User: The target is a DUF7768 domain-containing protein from Gammaproteobacteria, possibly just one domain: MQTKLIYVAGPYRGVTQEAIKLNIAVAKQVGKLVAQKGWMPVIPHLNTCEFELIAPELKDEFWLEGTMELMRRCWAVVLCPGWQNSSGTLAEIKEAKRLNLTVYETEHHVPKLEALWS

The starting binder is a nanobody: QVQLVESGGGLVQTGGSLRLSCAASGRTSSIPAMGWFRQAPGKEREFVSSIRWGGDNTFYANSVKGRFTISRDNAKNTVYLQMNSLKAEDTAVYYCAALVLTPGSSLITGHKSYWGQGTQVTVSS

How does it sit?

Reply: These structures and outcomes come from prediction, not measurement, and real binding may differ. Numbering runs sequentially along each chain, without an antibody scheme.

The nanobody's Ala33, Phe37, Ser50, Ala97, Leu99 and Trp115 gather around the target's Trp117, with Ala33 and Leu99 also meeting target Trp75. CDR1 hydrogen-bonds to target Asn100, CDR2 reaches Gln2 and Arg72, and CDR3 extends to Trp83, Lys97 and Tyr104.

User: Do the binder swaps Gly54Ile and Leu107Gly loosen its hold?

Reply: No, the predicted hold becomes firmer, making this candidate the parent. In CDR2, Gly54 barely reaches target Leu99, whereas isoleucine packs against Leu99 and Asn100. In CDR3, position 107 trades packing on target Trp83 and Glu105 for a backbone hydrogen bond to Lys97. Either swap could be responsible.

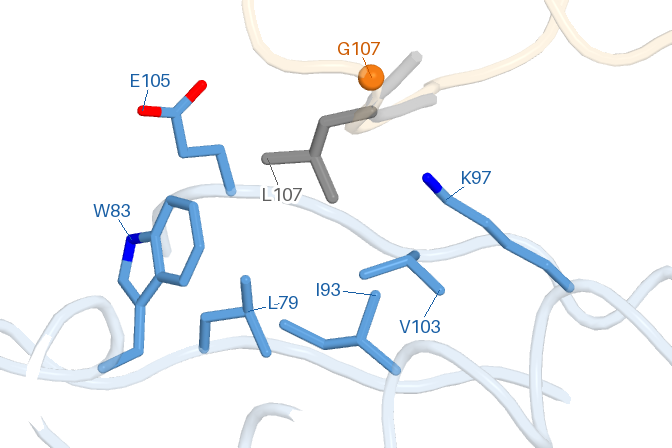
Leu107Gly near target Trp83, Lys97 and Glu105, with the old side chain gray, the new orange and target residues blue. Each close-up shows one of several predicted models, with close polar atoms joined by dashes; some don't hold up in repeat predictions, and the text doesn't count them.

User: Ile54Gln with Ala98Leu: good idea or bad?

Reply: Bad; predicted binding drops sharply, with no reliable pose. Glutamine puts a polar group where isoleucine covers target Leu99, while leucine enlarges a CDR3 residue that only grazes Trp117. Neither can be blamed alone.

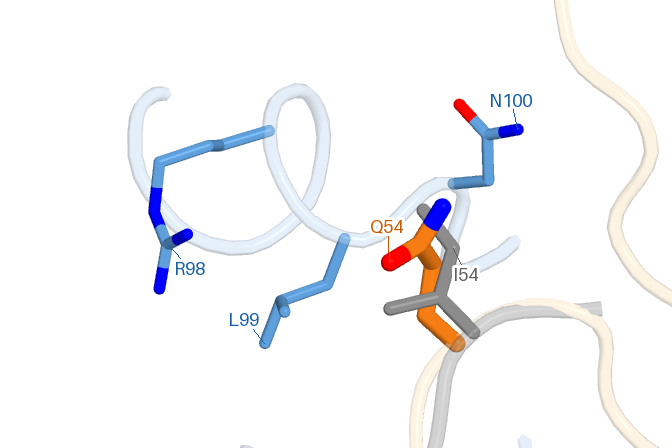
Ile54Gln laid onto the parent's pose, near target Arg98, Leu99 and Asn100.

User: What is the net effect of Ile54Leu and Leu99Tyr?

Reply: A large predicted loss, and the placement is uncertain. The binder's Leu99, in CDR3, nestles against target Trp75, Leu116 and Trp117, where tyrosine may be too bulky. The change in branching at 54 could also matter.

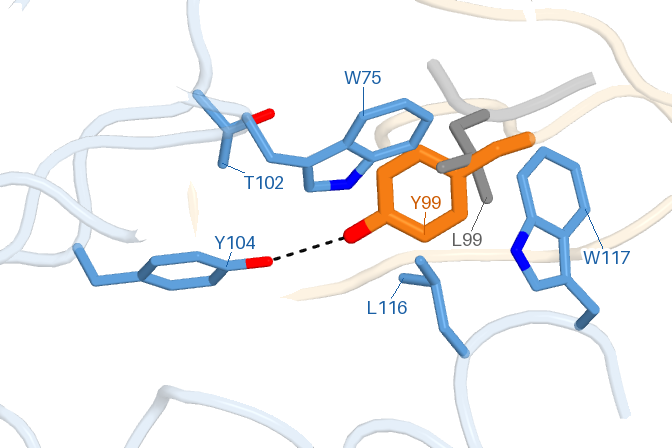
Leu99Tyr near target Trp75, Leu116 and Trp117.

User: Do Phe59Leu and Gly107Ser weaken the grip?

Reply: Yes, the modelled grip is reduced, and no dependable pose emerges. CDR2 loses the ring lying against target Gln2 and Trp75, and serine may restrict the backbone shape that lets Gly107 bond to Lys97.

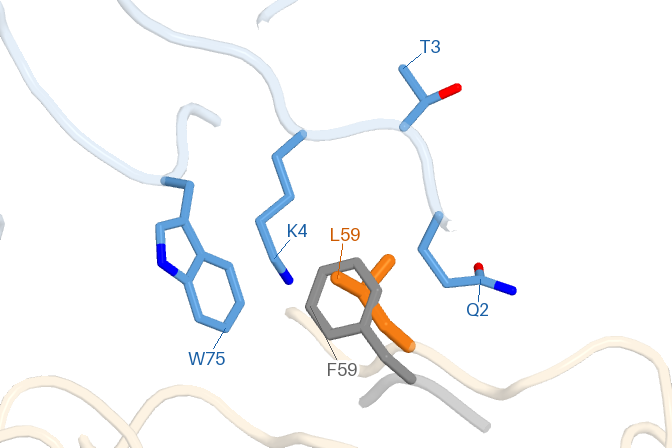
Phe59Leu near target Gln2 and Trp75.

User: Are Pro32Glu, Phe59Tyr and Leu101Val a good idea?

Reply: Yes, predicted affinity rises, and this becomes the parent. In CDR1, proline only skims the target, while glutamate hydrogen-bonds to its Thr102. Tyr59 keeps the ring against target Gln2 and Trp75; Val101 in CDR3 keeps Asn100 but releases Thr102. Binder Ser29 also gains a backbone bond to Asn100, and Arg52 switches backbone partners. The credit cannot be divided.

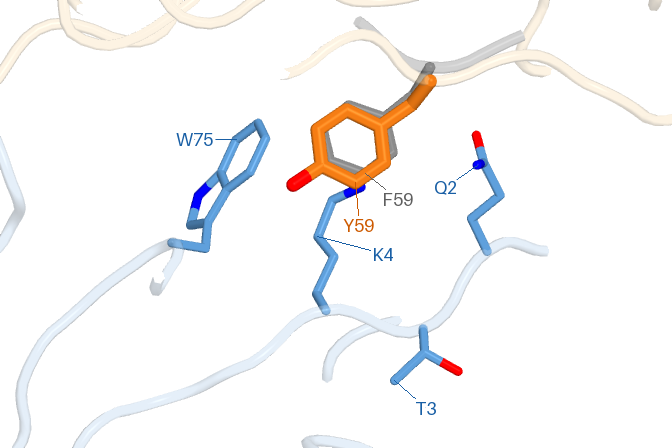
Phe59Tyr near target Gln2, Lys4 and Trp75.

User: What do Thr58Val, Gly110Ala and Ser113Ala do overall?

Reply: They bring a large computed loss. Positions 58 in CDR2 and 110 in CDR3 lose only marginal contacts. Ser113, also in CDR3, hydrogen-bonds to the backbone of target Trp117 and Ser118, whereas alanine merely packs on Trp117. The missing hydroxyl is a plausible cause.

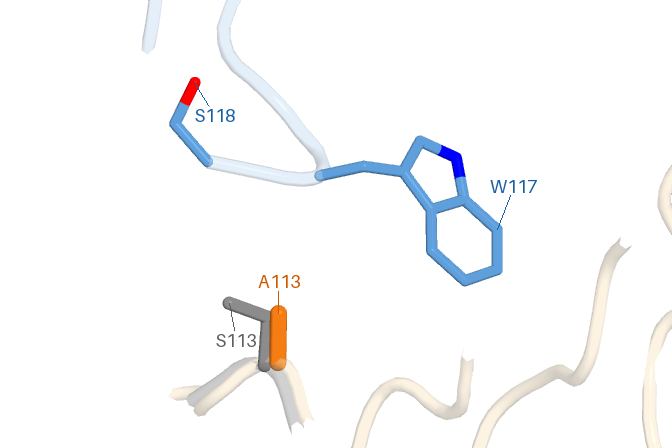
Ser113Ala near target Trp117 and Ser118.

User: Does Arg52Lys reduce the hold?

Reply: No, it is predicted to tighten, so lysine carries forward. Both residues at this CDR2 position pack on target Trp75 and bond to its backbone, but lysine drops arginine's bond to Asn100. The contacts don't explain the gain.

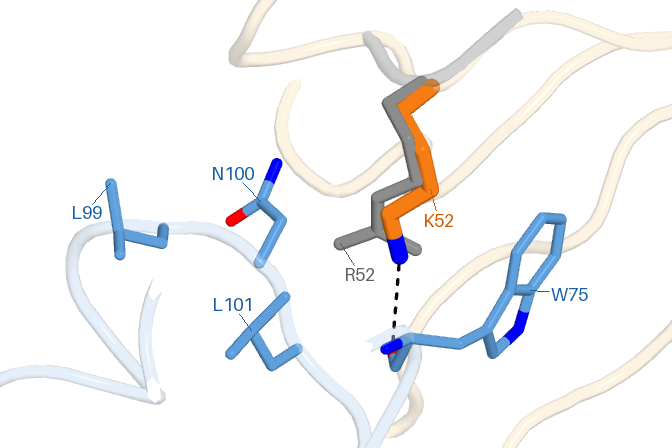
Arg52Lys near target Trp75 and Asn100.

User: Glu32Pro, Ile54Gly and Gly107Leu: good or bad?

Reply: Bad; expected binding falls steeply with these reversions. Position 32 loses its bonds to target Thr102, and 54 leaves Leu99 and Asn100. Gly107 makes little contact in this parent, and leucine adds packing on target Leu79, Trp83, Val103 and Glu105, but that evidently cannot compensate.

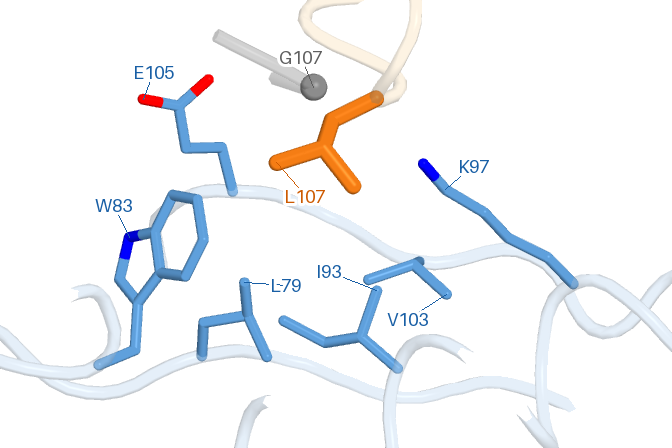
Gly107Leu, with the old binder laid onto the new pose, near target Leu79, Trp83, Val103 and Glu105.

User: What is the net result of Ser50Asn, Val101His and Ser106Thr?

Reply: A large modelled loss, despite added contacts. Asn50 in CDR2 reaches target Trp75 as well as Trp117, His101 bonds to the Asn100 backbone, and CDR3's position 106 stays peripheral. However, binder Thr109 and Ser113 lose bonds to the backbone of target Val103 and Trp117, suggesting the larger residues displace CDR3.

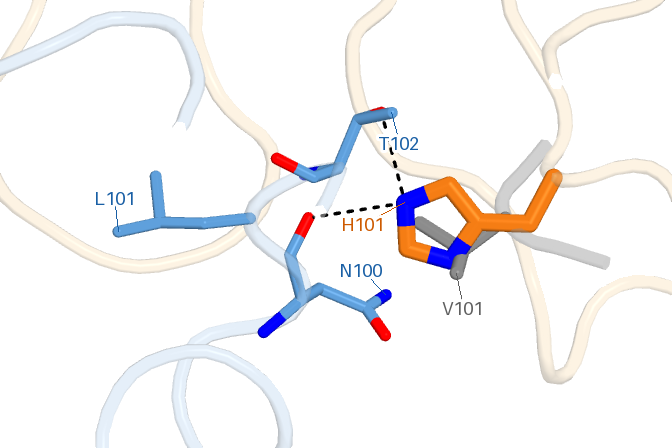
Val101His near target Asn100, Leu101 and Thr102.

User: Do Gly35Arg, Leu99Ala and Gly110Thr weaken binding?

Reply: Yes, greatly in the prediction, which finds no trustworthy pose. Alanine cannot fill the binder leucine's space against target Trp75, Leu116 and Trp117. Gly35, in CDR1, and Gly110 lie just short of target Trp117 and Thr102, so enlarging them may cause crowding.

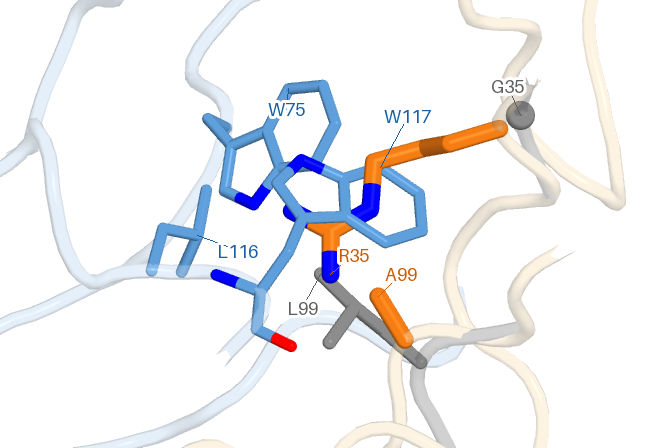
Leu99Ala and Gly35Arg laid onto the parent's pose, near target Trp75, Leu116 and Trp117.

User: Is Lys52Asn with Val101Gly a good move?

Reply: No, predicted binding plunges and the pose is unresolved. Asparagine may be too short to reach the target's Trp75 backbone as lysine and arginine do, and glycine removes the side chain resting on Asn100.

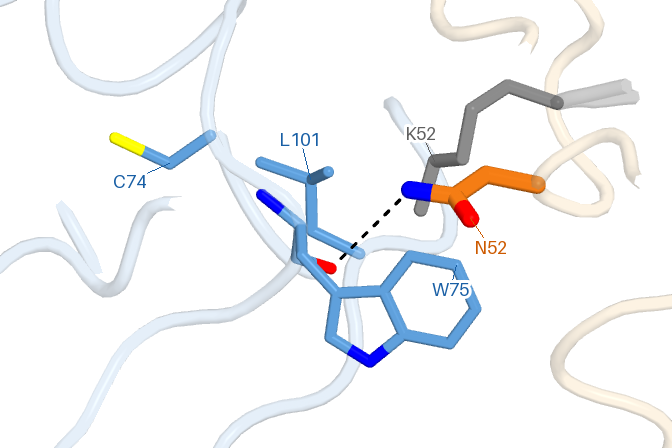
Lys52Asn near target Cys74, Trp75 and Leu101.

User: Where do Gly55Leu, Val101Ile and Ser106Gly leave binding?

Reply: With a predicted net gain, giving a new parent. Position 55 in CDR2 goes from no steady contact to packing on target Arg72 and Leu99. Ile101 keeps Asn100 and adds Thr102, while 106 remains peripheral. The extra nonpolar packing probably helps, though no swap is isolated.

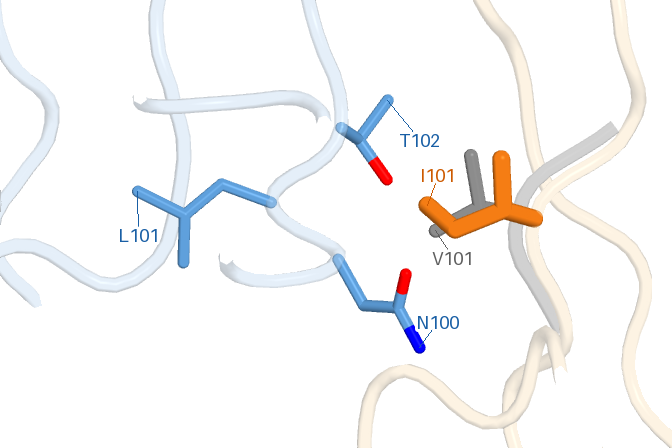
Val101Ile near target Asn100, Leu101 and Thr102.

User: Do Gly35Lys and Ile108Leu loosen the hold?

Reply: Yes, the expected hold is much weaker, with no convincing pose. Lysine puts length and charge near target Trp117, where there may be no room. Leucine also reshapes the CDR3 side chain lying on target Trp83 and Glu105.

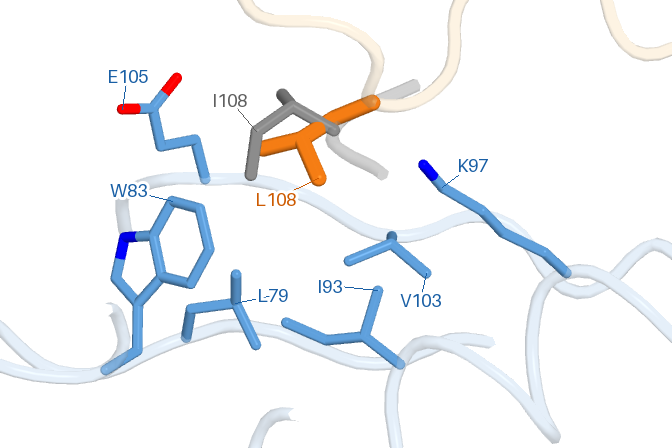
Ile108Leu near target Trp83 and Glu105.

User: Gly35Phe, Thr109Trp and His111Leu: helpful or harmful?

Reply: Very harmful to predicted binding, and the placement is doubtful. In CDR3, tryptophan lacks the hydroxyl that bonds to the target's Val103 backbone, and leucine cannot replace histidine's bond to Tyr104. Phenylalanine may also crowd position 35.

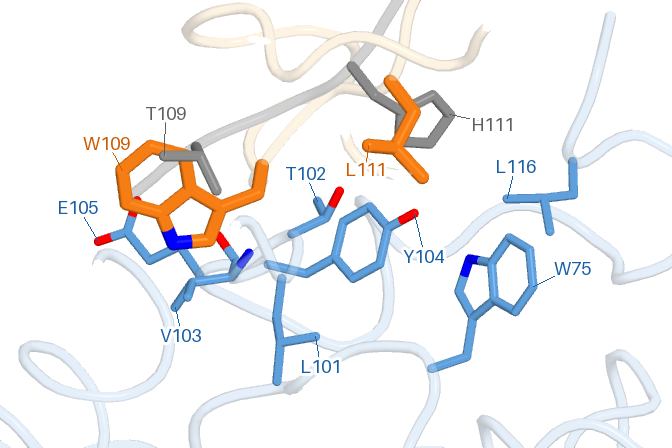
Thr109Trp and His111Leu laid onto the parent's pose, near target Thr102, Val103 and Tyr104.

User: What is the net effect of Ser29Gln, Tyr59Val and Thr109Phe?

Reply: A computed loss. Gln29 in CDR1 loses the backbone bond to target Asn100, and Val59 keeps Gln2 but leaves Lys4 and Trp75. Phe109 retains the backbone pairing with target Val103 and adds packing on Ile93 and Lys97, but sacrifices the hydroxyl's bond. Binder His111 also loses its bond to Tyr104.

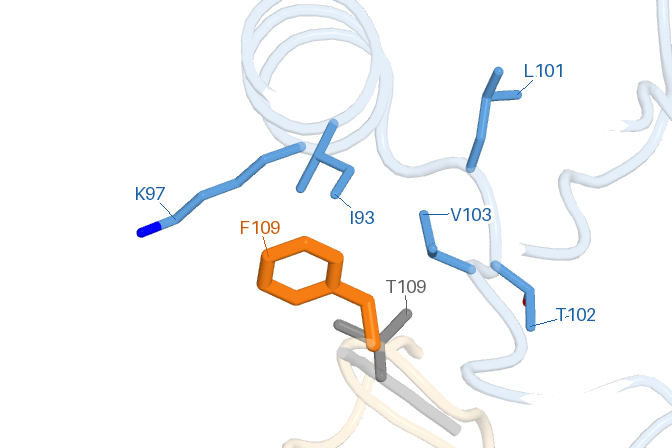
Thr109Phe near target Ile93, Lys97 and Val103.

User: Do Gly35Lys and Leu55Phe reduce the grip?

Reply: Yes, the modelled grip weakens severely, leaving no reliable pose. Phenylalanine might fit target Arg72 and Leu99 less well than leucine, but every candidate enlarging Gly35 fares badly, so lysine may be the cause.

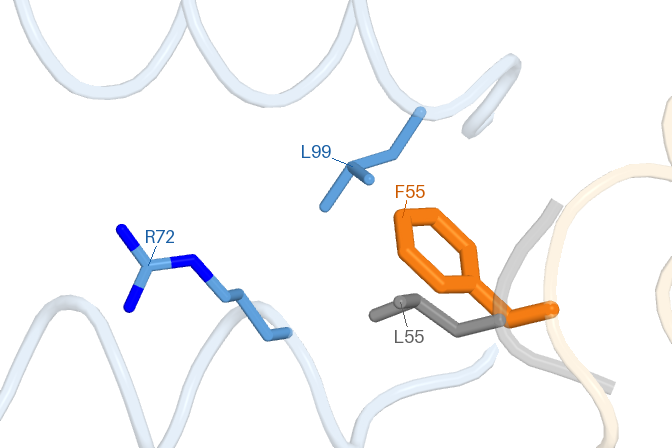
Leu55Phe laid onto the parent's pose, near target Arg72 and Leu99.

User: Ala33Thr: good idea or bad?

Reply: Bad; predicted affinity drops sharply. This CDR1 position still packs on target Trp75 and Trp117, but binder Glu32 loses contact with target Leu101, and Ser113 loses its Trp117 packing and Ser118 bond. The branched, polar side chain probably disturbs a snug fit.

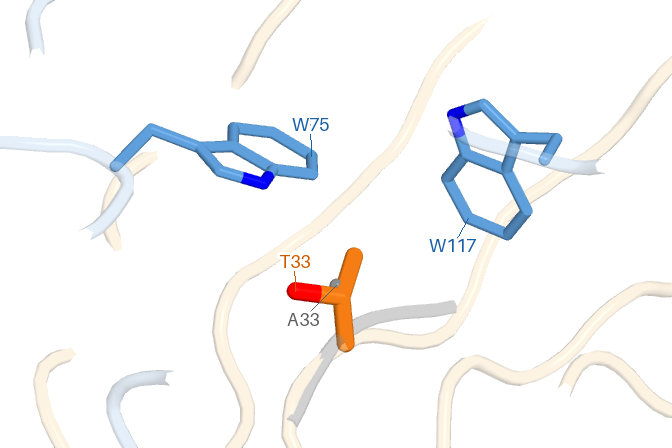
Ala33Thr near target Trp75 and Trp117.

User: What comes of Ser30Phe, Glu32Tyr and Leu55Gln?

Reply: A large predicted loss. Position 30 in CDR1 remains marginal. Tyr32 bonds to target Trp75 but gives up glutamate's bonds to Thr102, and Gln55 exchanges packing on target Arg72 and Leu99 for a bond to the Leu99 backbone. The new bonds seem poor substitutes.

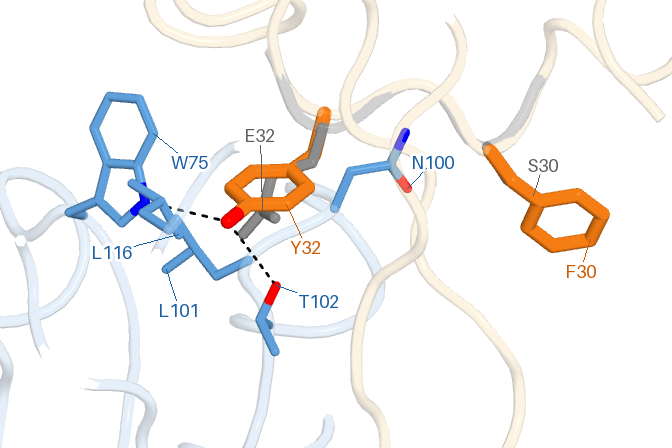
Glu32Tyr and Ser30Phe near target Trp75, Asn100 and Thr102.

User: Which design comes out best?

Reply: The parent carrying Pro32Glu, Arg52Lys, Gly54Ile, Gly55Leu, Phe59Tyr, Leu101Ile, Ser106Gly and Leu107Gly. It has a confidently modelled interface and is predicted to bind far better than the start: QVQLVESGGGLVQTGGSLRLSCAASGRTSSIEAMGWFRQAPGKEREFVSSIKWILDNTYYANSVKGRFTISRDNAKNTVYLQMNSLKAEDTAVYYCAALVITPGSGGITGHKSYWGQGTQVTVSS

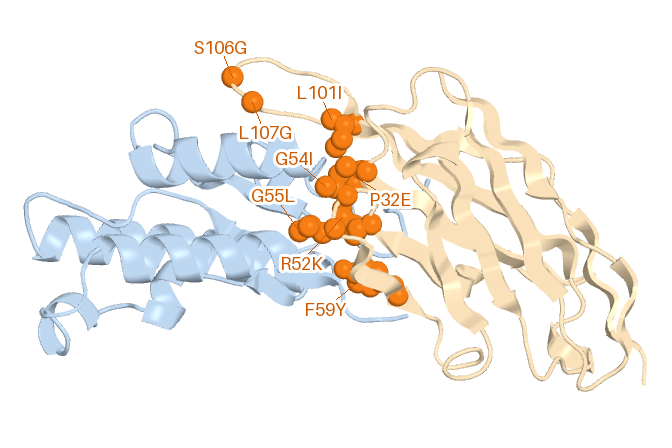
The final complex, with the target pale blue, the binder pale orange and changed side chains as orange spheres.

User: What does this target want from a binder?

Reply: The predictions favor a close fit around target Trp75 and Trp117: small Ala33, Gly35 and Ser50, with Leu99 filling the space and framework Phe37 and Trp115 alongside. They favor lysine at 52 and an aromatic ring at 59 against Trp75. Aliphatic Ile54, Leu55 and Ile101 cover the patch spanning target Arg72, Leu99, Asn100 and Thr102, while Ile108, next to a glycine at 107, meets target Trp83.

Polar partners complete the interface: binder Glu32 for target Thr102, Thr109 for the Val103 backbone, His111 for Tyr104, and Ser113 for the backbone of Trp117 and Ser118.

The predictions disfavor bulk near the two central tryptophans, polar replacements at 54 and 55, and trading these hydrogen bonds for extra packing. Only Arg52Lys and Ala33Thr appear alone, so the other preferences are inferred from combined swaps.